# A minibinder against a Marinomonas DUF1840 protein

The target was a DUF1840 domain-containing protein from Marinomonas, possibly a single domain of a longer chain.

Target sequence: MLMTFQCNASADITMFGSVGLKMVTMMGQPETKSGAIKADNIPHALDQLKAAVTREKENDQPMQSNDNAEQDEPTVSLATRAVPLIEMLNAAIQEDCPIMWQCQ

The starting design was a helical minibinder of 83 residues: SEYYKLMKKVAERILKKLEKGEKVSDSMYYQLMGGSVPQDKKLIKLYIKVFKLIVKKNPKNKEIRKDAKEMIKANKKQLKKLN

Structure prediction before any mutation:
């Protein structure tokens, strides 16, 4: 299952639905396969996402396998995975437009 | 962006291992497959190449092949939008 985030101010973002649902909850939204955030609510959603990312860093995020990942396997943090969505939210704030998401 | 530079490194590392016939863990495959579909044509083409090789090199792992095929479809769709 894939989830697509859309915004008139940015290119679409498509990711695994499980990762996308986590991003939705980290933005303070109901865990739903589709939804939208009105333009005037996006600054709050961005703050919620950033706060959630910070909390996950402090709790040794489960997406990191071990301290030796750079020697054997790369590990992509939750903070890093959130970057494209953070960029979309910033663009949406600049252009005063909503975002939406849906699963295929 | 710094995210896609990292994801390019992940894709290249998986590609290198698969071309050498080295074993790649499911965790390493999902580091790439769990990422967002890129917006850059060159990176999309690299992703498709890697995902196709993942399908070819994992005949006994149906879940990895299913997920890699899903990502091939998504990346091809994005590539069409950019043309």
């Amino acid at each position: 299952m894939l989830m697509t985030f859309q915004c008139n101010a940015s290119a679409d973002i498509t990711m695994f639905g499980s990762v996308g649902l986590k991003m939705v909850t980290m933005m303070g939204q109901p865990e739903t396969k589709s939804g939208a955030i009105k333009a005037d609510n996006i600054p709050h959603a961005l703050d919620q996402l950033k706060a959630a990312v910070t909390r996950e860093k402090e709790n040794d995020q489960p997406m990191q396998s071990n301290d030796n990942a750079e020697q054997d396997e790369p590990t992509v943090s939750l903070a890093t995975r959130a970057v494209p969505l953070i960029e979309m939210l910033n663009a949406a704030i600049q252009e005063d437009c909503p975002i939406m998401w849906q699963c295929q | 962006s710094e995210y896609y530079k990292l994801m390019k490194k992940v894709a290249e590392r998986i590609l290198k291992k698969l071309e050498k016939g080295e074993k790649v863990s499911d965790s390493m495959y999902y580091q790439l497959m769990g990422g967002s579909v890129p917006q850059d044509k060159k990176l999309i083409k690299l992703y498709i190449k890697v995902f196709k090789l993942i399908v070819k090199k994992n005949p006994k792992n149906k879940e990895i092949r299913k997920d890699a095929k899903e990502m091939i479809k998504a990346n091809k769709k994005q590539l069409k939008k950019l043309n």

The site on the target comprised strands carrying L2 and I13 through F16, a loop running from the acidic D72 and E73 to V76, and a helical surface including V19, T80, R81, V83 and P84. Every structure and binding outcome here was estimated by computation, and none was measured. Each trial made substitutions in the best design so far, the working design, and was compared with it.

## The target loop and the strands

In trial 1, S1Q, S27R and Q31Y were predicted to impair binding. Binder Q31, in helix 2, had rested against target T75 and hydrogen-bonded to R81 and the V76 backbone, whereas the two serines had only grazed the target. Tyrosine may have been too bulky for that polar arrangement, but the variant could not be placed reliably, and no substitution was tested alone.

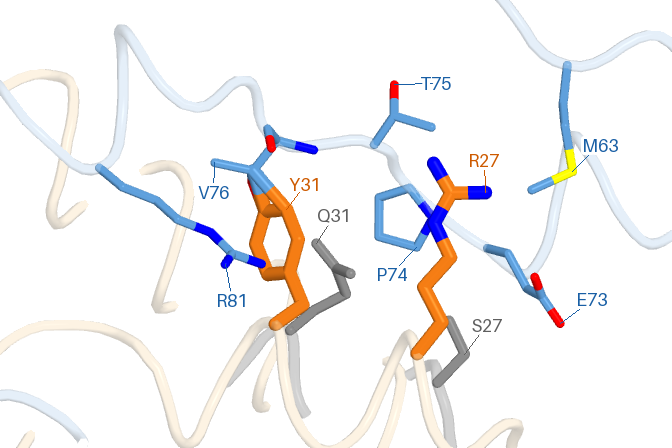
Binder Q31Y and S27R near target E73, T75, V76 and R81, with old side chains in gray, new ones in orange and target residues in blue. Dashes in these pictures mark polar contacts in a single prediction; some don't hold up in repeat predictions, and the text doesn't count them.

Trial 2 combined S25N, D67I and E70D, and ranked lower. Binder S25 had hydrogen-bonded to target E73. In helix 4, D67 had lain against target F16, while E70 had reached L2 and the M1 backbone. A shorter aspartate might have missed that backbone, although the model was too uncertain to show it.

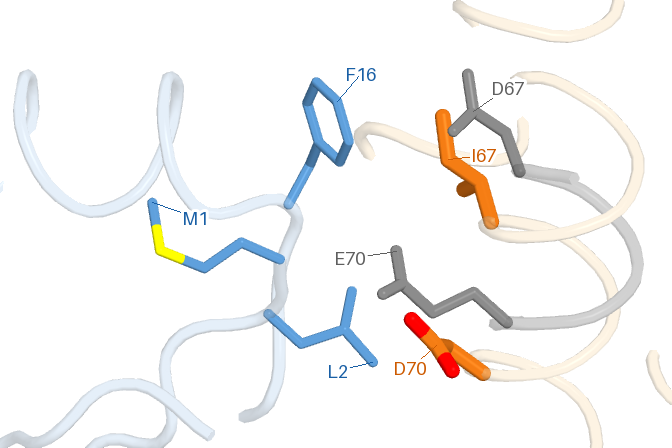
Binder D67I and E70D beside target M1, L2 and F16.

M28E alone, in trial 3, left predicted affinity about the same and was not kept. The helix 2 methionine had leaned on target E73, whereas the glutamate found no steady partner. Binder Q31 also lost hydrogen bonds to target R81 and the V76 backbone, so the contacts did not explain why the cost was negligible.

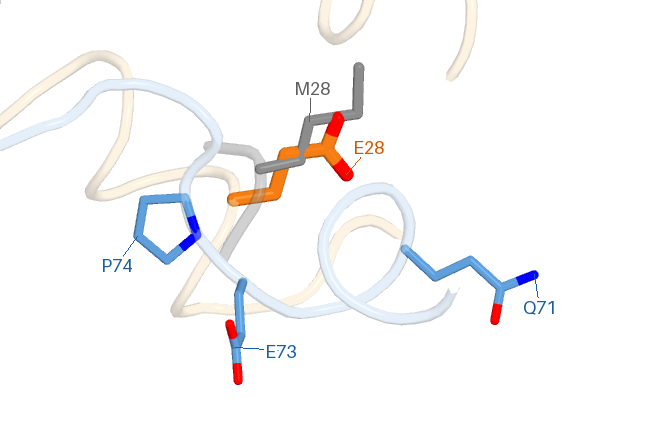
Binder M28E with target Q71, E73 and P74.

For L6W, S36L and K81N in trial 4, the predicted effect was strongly negative. Binder L6 had contacted target V76, K81 had formed a salt bridge with target D12, and S36 had sat loosely near target I13 to M15 and P84. No dependable complex emerged. Added bulk and the removal of an ion pair were both plausible causes.

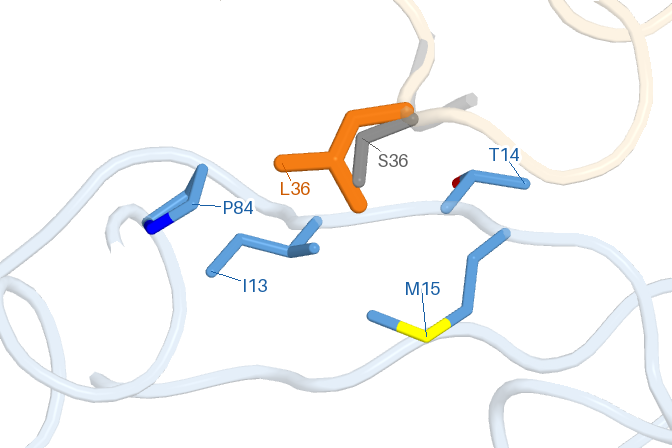
Binder S36L near target I13, T14, M15 and P84.

Trial 5 introduced M28E, Q31D and K76E, which were predicted to improve binding. Binder D31 kept the hydrogen bond to the target V76 backbone, fitted against T75 and V76, and formed a salt bridge with R81. The binder's Y30 backbone also gained a hydrogen bond to R81, although Y3 lost its contact with that arginine and L6 its contact with target V76.

A carboxylate suits a spot between a backbone amide and an arginine, making D31 the likeliest contributor. Binder E28 sat near the like charge of target E73 and had been neutral alone, while E76 made no steady contact. Still, Q31D was not isolated. All three substitutions entered the working design.

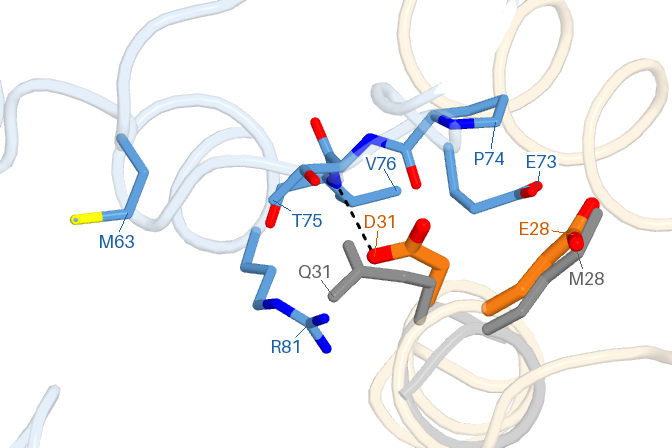
Binder Q31D and M28E with target E73, T75, V76 and R81.

## The binder loop after helix 2 and its neighbors

In trial 6, S1V, G34S and Q39I were computed to be highly unfavorable. The backbone of binder G34 had hydrogen-bonded to target R81, and Q39 had engaged target A11 and the D12 backbone. Glycine at a helix end can adopt angles that other residues resist, so serine may have distorted the turn. With no trustworthy model, the loss of the glutamine amide remained equally possible as a cause.

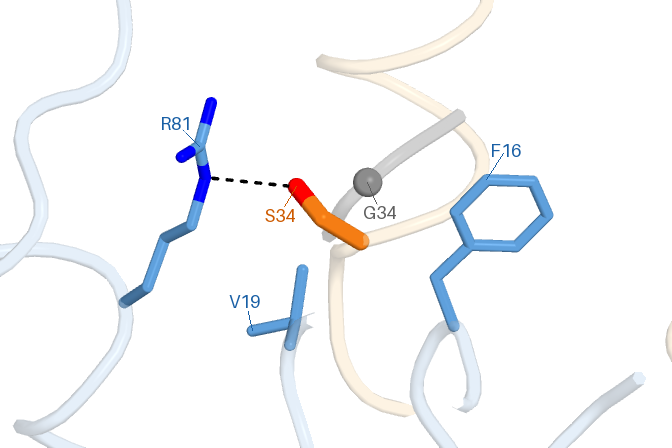
Binder G34S near target F16, V19 and R81.

Predicted affinity decreased with M33A, S36Y and Q39K in trial 7. Binder Y36 reached much further than serine, contacting target I13, M15, R81 and P84 and hydrogen-bonding to the R81 backbone. However, A33 gave up the methionine's contact with target F16, K39 lost the bond to the target D12 backbone, and a salt bridge between binder K17 and target E73 disappeared. Those losses may have outweighed whatever the tyrosine offered.

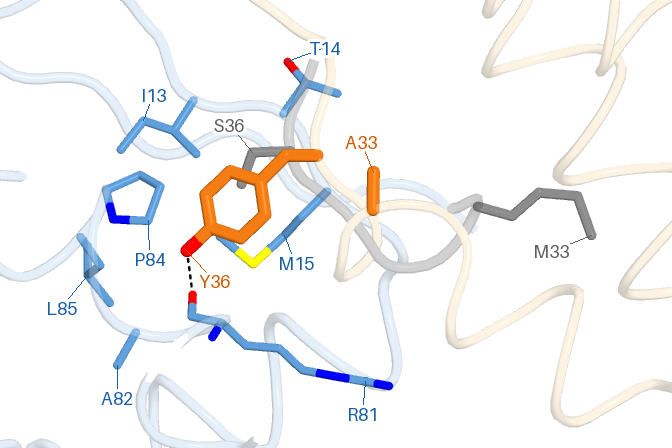
Binder S36Y and M33A with target I13, M15, R81 and P84.

Trial 8, comprising L6G, K17Q and E28L, ranked lower. None of the new residues contacted the target steadily. Leucine removed the like-charge pairing with target E73, but glutamine removed the salt bridge to it, and binder D31 lost its bond to the target V76 backbone. Glycine may also have destabilized helix 1.

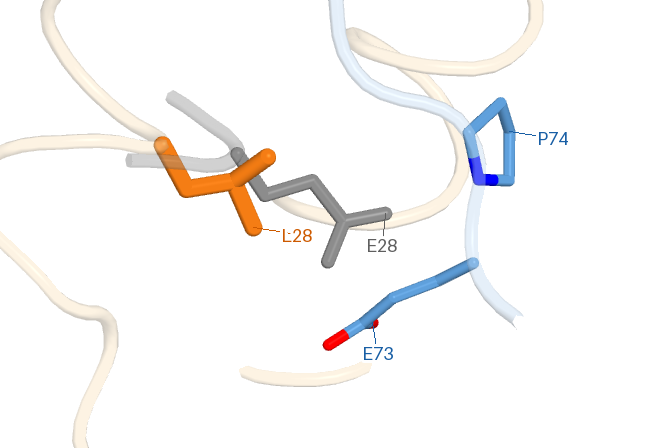
Binder E28L beside target E73 and P74.

K17R, D31I and G35D were predicted to impair binding in trial 9. Binder I31 still touched target V76, but a hydrocarbon side chain could neither accept the V76 backbone hydrogen bond nor form the salt bridge with R81. Binder R17 did not preserve the pairing with target E73, and D35 only brushed R81. An acid at position 35 apparently could not make up for these losses.

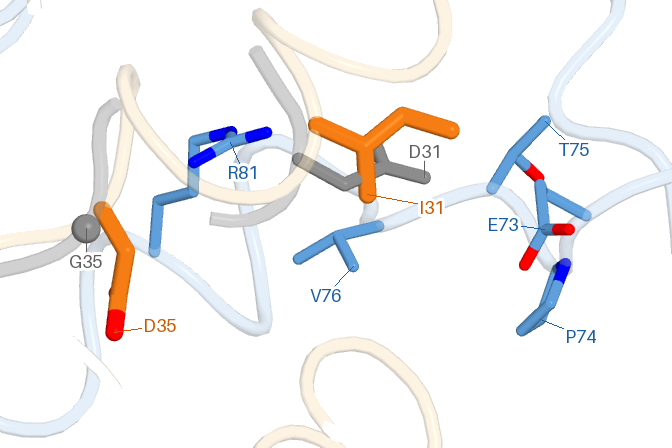
Binder D31I and G35D with target T75, V76 and R81.

Trial 10 tested V37P alone, and the predicted effect was negative. Binder V37 had nestled against target T14 and shared a backbone-to-backbone hydrogen bond with it. Proline lacks an amide hydrogen and constrains the chain, which probably explained why both interactions vanished. The binder shifted, bringing S25 and S27 into hydrogen bonds with target D72 while M7 left target V76, but the new contacts did not compensate.

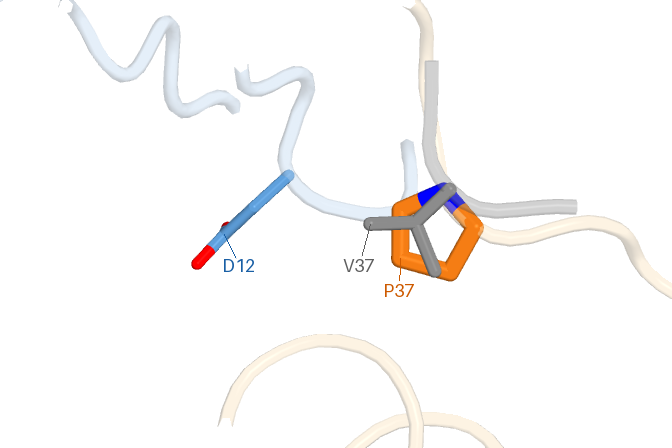
Binder V37P near target D12, with the old binder superimposed on the new pose.

In trial 11, K16R, S36D and E63K were computed to be roughly neutral, and the working design stayed as it was. Binder positions 16 and 63 had no steady target contact before or after. D36 settled against target P84, while binder K17 lost its salt bridge to target E73 and M33 its contact with F16. Gains and losses may have cancelled.

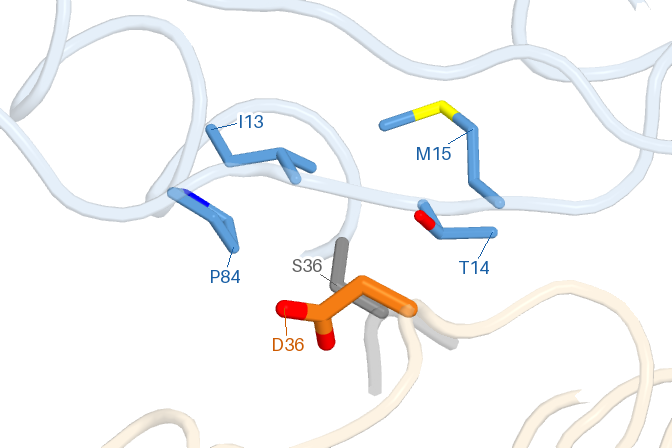
Binder S36D with target I13, T14, M15 and P84.

## The target helix and the surface around F16

With Y3E, L6Y and D31L, trial 12 ranked far lower. Binder Y3 had covered target T80, V83 and P84, a largely nonpolar patch ill suited to glutamate. Leucine at 31, conversely, removed the carboxylate that had engaged target R81 and the V76 backbone. Either mismatch could have mattered, but the new contacts could not be modelled with confidence.

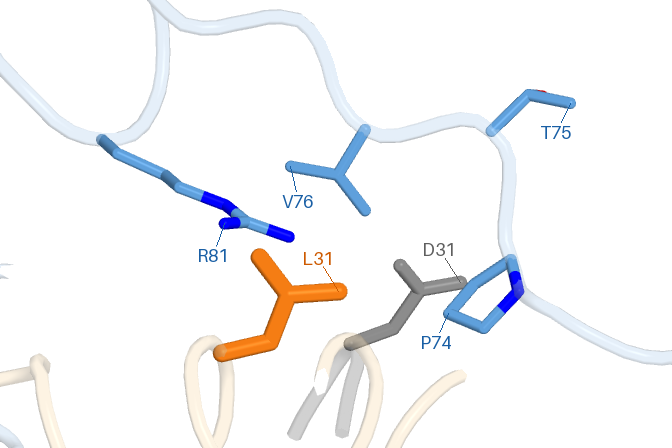
Binder D31L near target P74, T75, V76 and R81.

S1A, G35M and A74M sharply decreased predicted affinity in trial 13. All three original residues had made only glancing contacts: S1 with target E87, G35 with T14, M15 and R81, and A74 with L2 and T14. Lost contacts therefore explained little, and no reliable binding mode was found. The methionines may have been too large for these spaces, or the loop may have depended on glycine's flexibility.

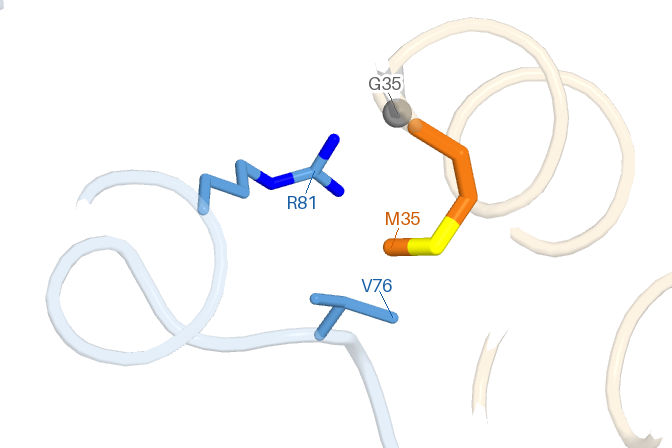
Binder G35M beside target V76 and R81.

Trial 14 made the single substitution M33Q, which was predicted to improve binding greatly. The glutamine in helix 2 lay against target F16, as methionine had, but its surroundings rearranged. Binder Y30 exchanged F16 for target R81, and F51 from helix 3 came into contact with F16. The hydrogen bond from the binder G34 backbone to R81 was lost, as was the K17 salt bridge to target E73.

Glutamine has about the reach of methionine with a polar tip, and it may have preserved the F16 contact while letting the nearby aromatic rings fit better. The gain belonged to this substitution, even if that mechanism was only an inference. Q33 was carried forward.

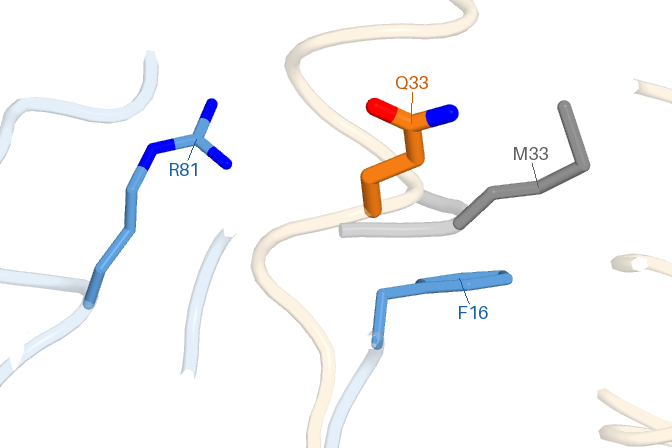
Binder M33Q with target F16 and R81.

## Helix 2 and the adjoining loop

In trial 15, D31N, Q33A and E76K were computed to be very unfavorable. In the working design, binder D31 now contacted target P74 to V76 and hydrogen-bonded to the T75 side chain and the backbones of T75 and V76, without its earlier salt bridge. N31 kept the V76 bond and added one to R81, but let go of T75. Binder A33 hardly reached target F16, F51 left it, and Y30 returned to it from R81, while position 76 still made no steady contact. Reversing the aromatic arrangement and loosening the hold on the loop could each have contributed.

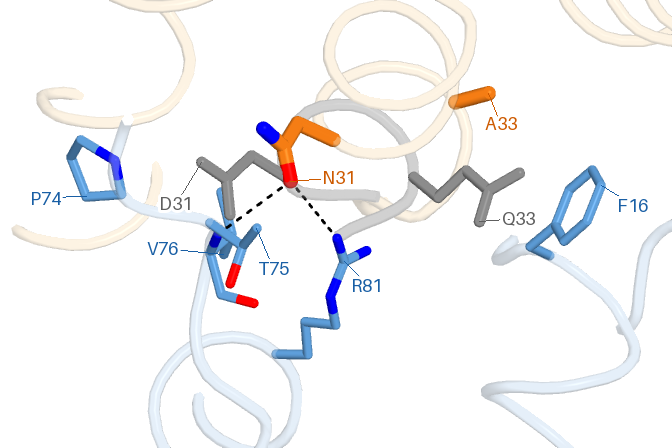
Binder D31N and Q33A with target F16, T75, V76 and R81.

The predicted effect of S27K, Q39K and F51L in trial 16 was strongly negative. Binder S27 had fitted against target D72, E73 and P74 and hydrogen-bonded to D72. Lysine merely skimmed this loop despite its complementary charge, perhaps because it was too long. Binder L51 did not reach target F16, K39 found no partner, and V37 lost its pairing with target T14. With so much disturbed, no one substitution could be blamed.

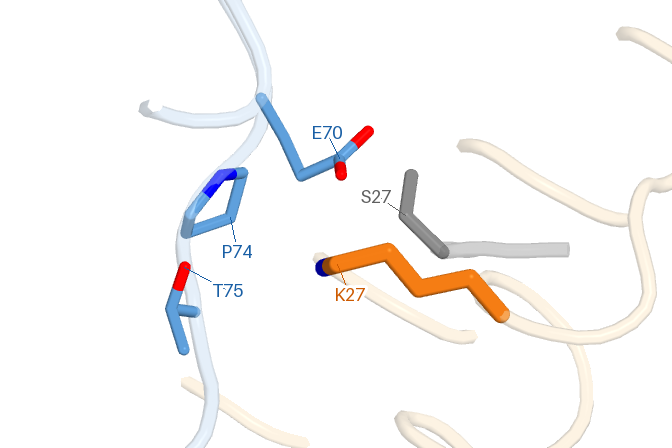
Binder S27K near target E70, P74 and T75, with the old binder superimposed on the new pose.

Trial 17 combined K16R, S36Y and E63K, and predicted affinity increased. Where serine had made only light contact, binder Y36 spanned target I13 and M15 on the strand and V19, R81 and P84 on the helices, and hydrogen-bonded to the R81 backbone. Tyrosine suits such a site, offering a ring for the nonpolar surface and a hydroxyl for the backbone.

Binder R16 and K63 made no steady contacts and had accompanied D36 in the neutral trial 11, which pointed to Y36 without isolating it. The same tyrosine had been part of a loss in trial 7, but there it came with A33 and K39. All three substitutions were kept.

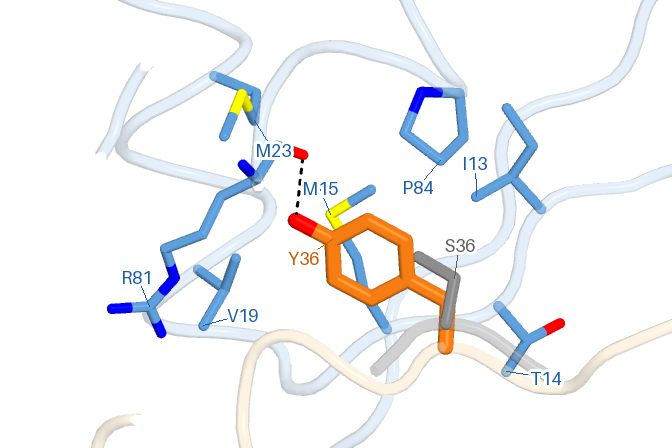
Binder S36Y among target I13, M15, V19, M23, R81 and P84.

## The whole interface

The design from trial 17 was the best overall, ranking far above the start with a confidently predicted interface. It carried K16R, M28E, Q31D, M33Q, S36Y, E63K and K76E.

Final sequence: SEYYKLMKKVAERILRKLEKGEKVSDSEYYDLQGGYVPQDKKLIKLYIKVFKLIVKKNPKNKKIRKDAKEMIKANEKQLKKLN

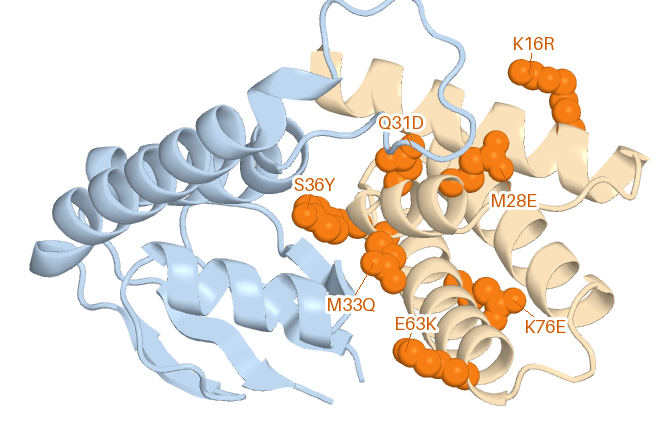
The final complex, with the target in pale blue, the binder in pale orange and side chains that differ from the start as orange spheres.

The predictions favored an interface centered on binder helix 2 and the following loop. The clearest evidence was for glutamine at 33 against target F16, and both variants with alanine there ranked lower. At 31, they favored aspartate, a short hydrogen-bond acceptor for target T75 and V76; variants with tyrosine, isoleucine, leucine or even asparagine ranked lower. At 36, they favored a tyrosine bridging the target's strand and helices. The preferences at 31 and 36 were inferred from combined substitutions.

Around that center, the favored design retained binder V37 for backbone pairing with target T14, a small polar S27 at target D72, and an aromatic Y30 at target R81. Binder Y3, L6 and M7 covered the target surface from V76 to P84, while binder D67, E70 and M71 met the target's N terminus and F16.

The predictions argued directly against proline at binder position 37. Less directly, they discouraged replacing the glycines at 34 and 35, putting a charge at 3, or placing long basic side chains at 27, however acidic the facing target loop.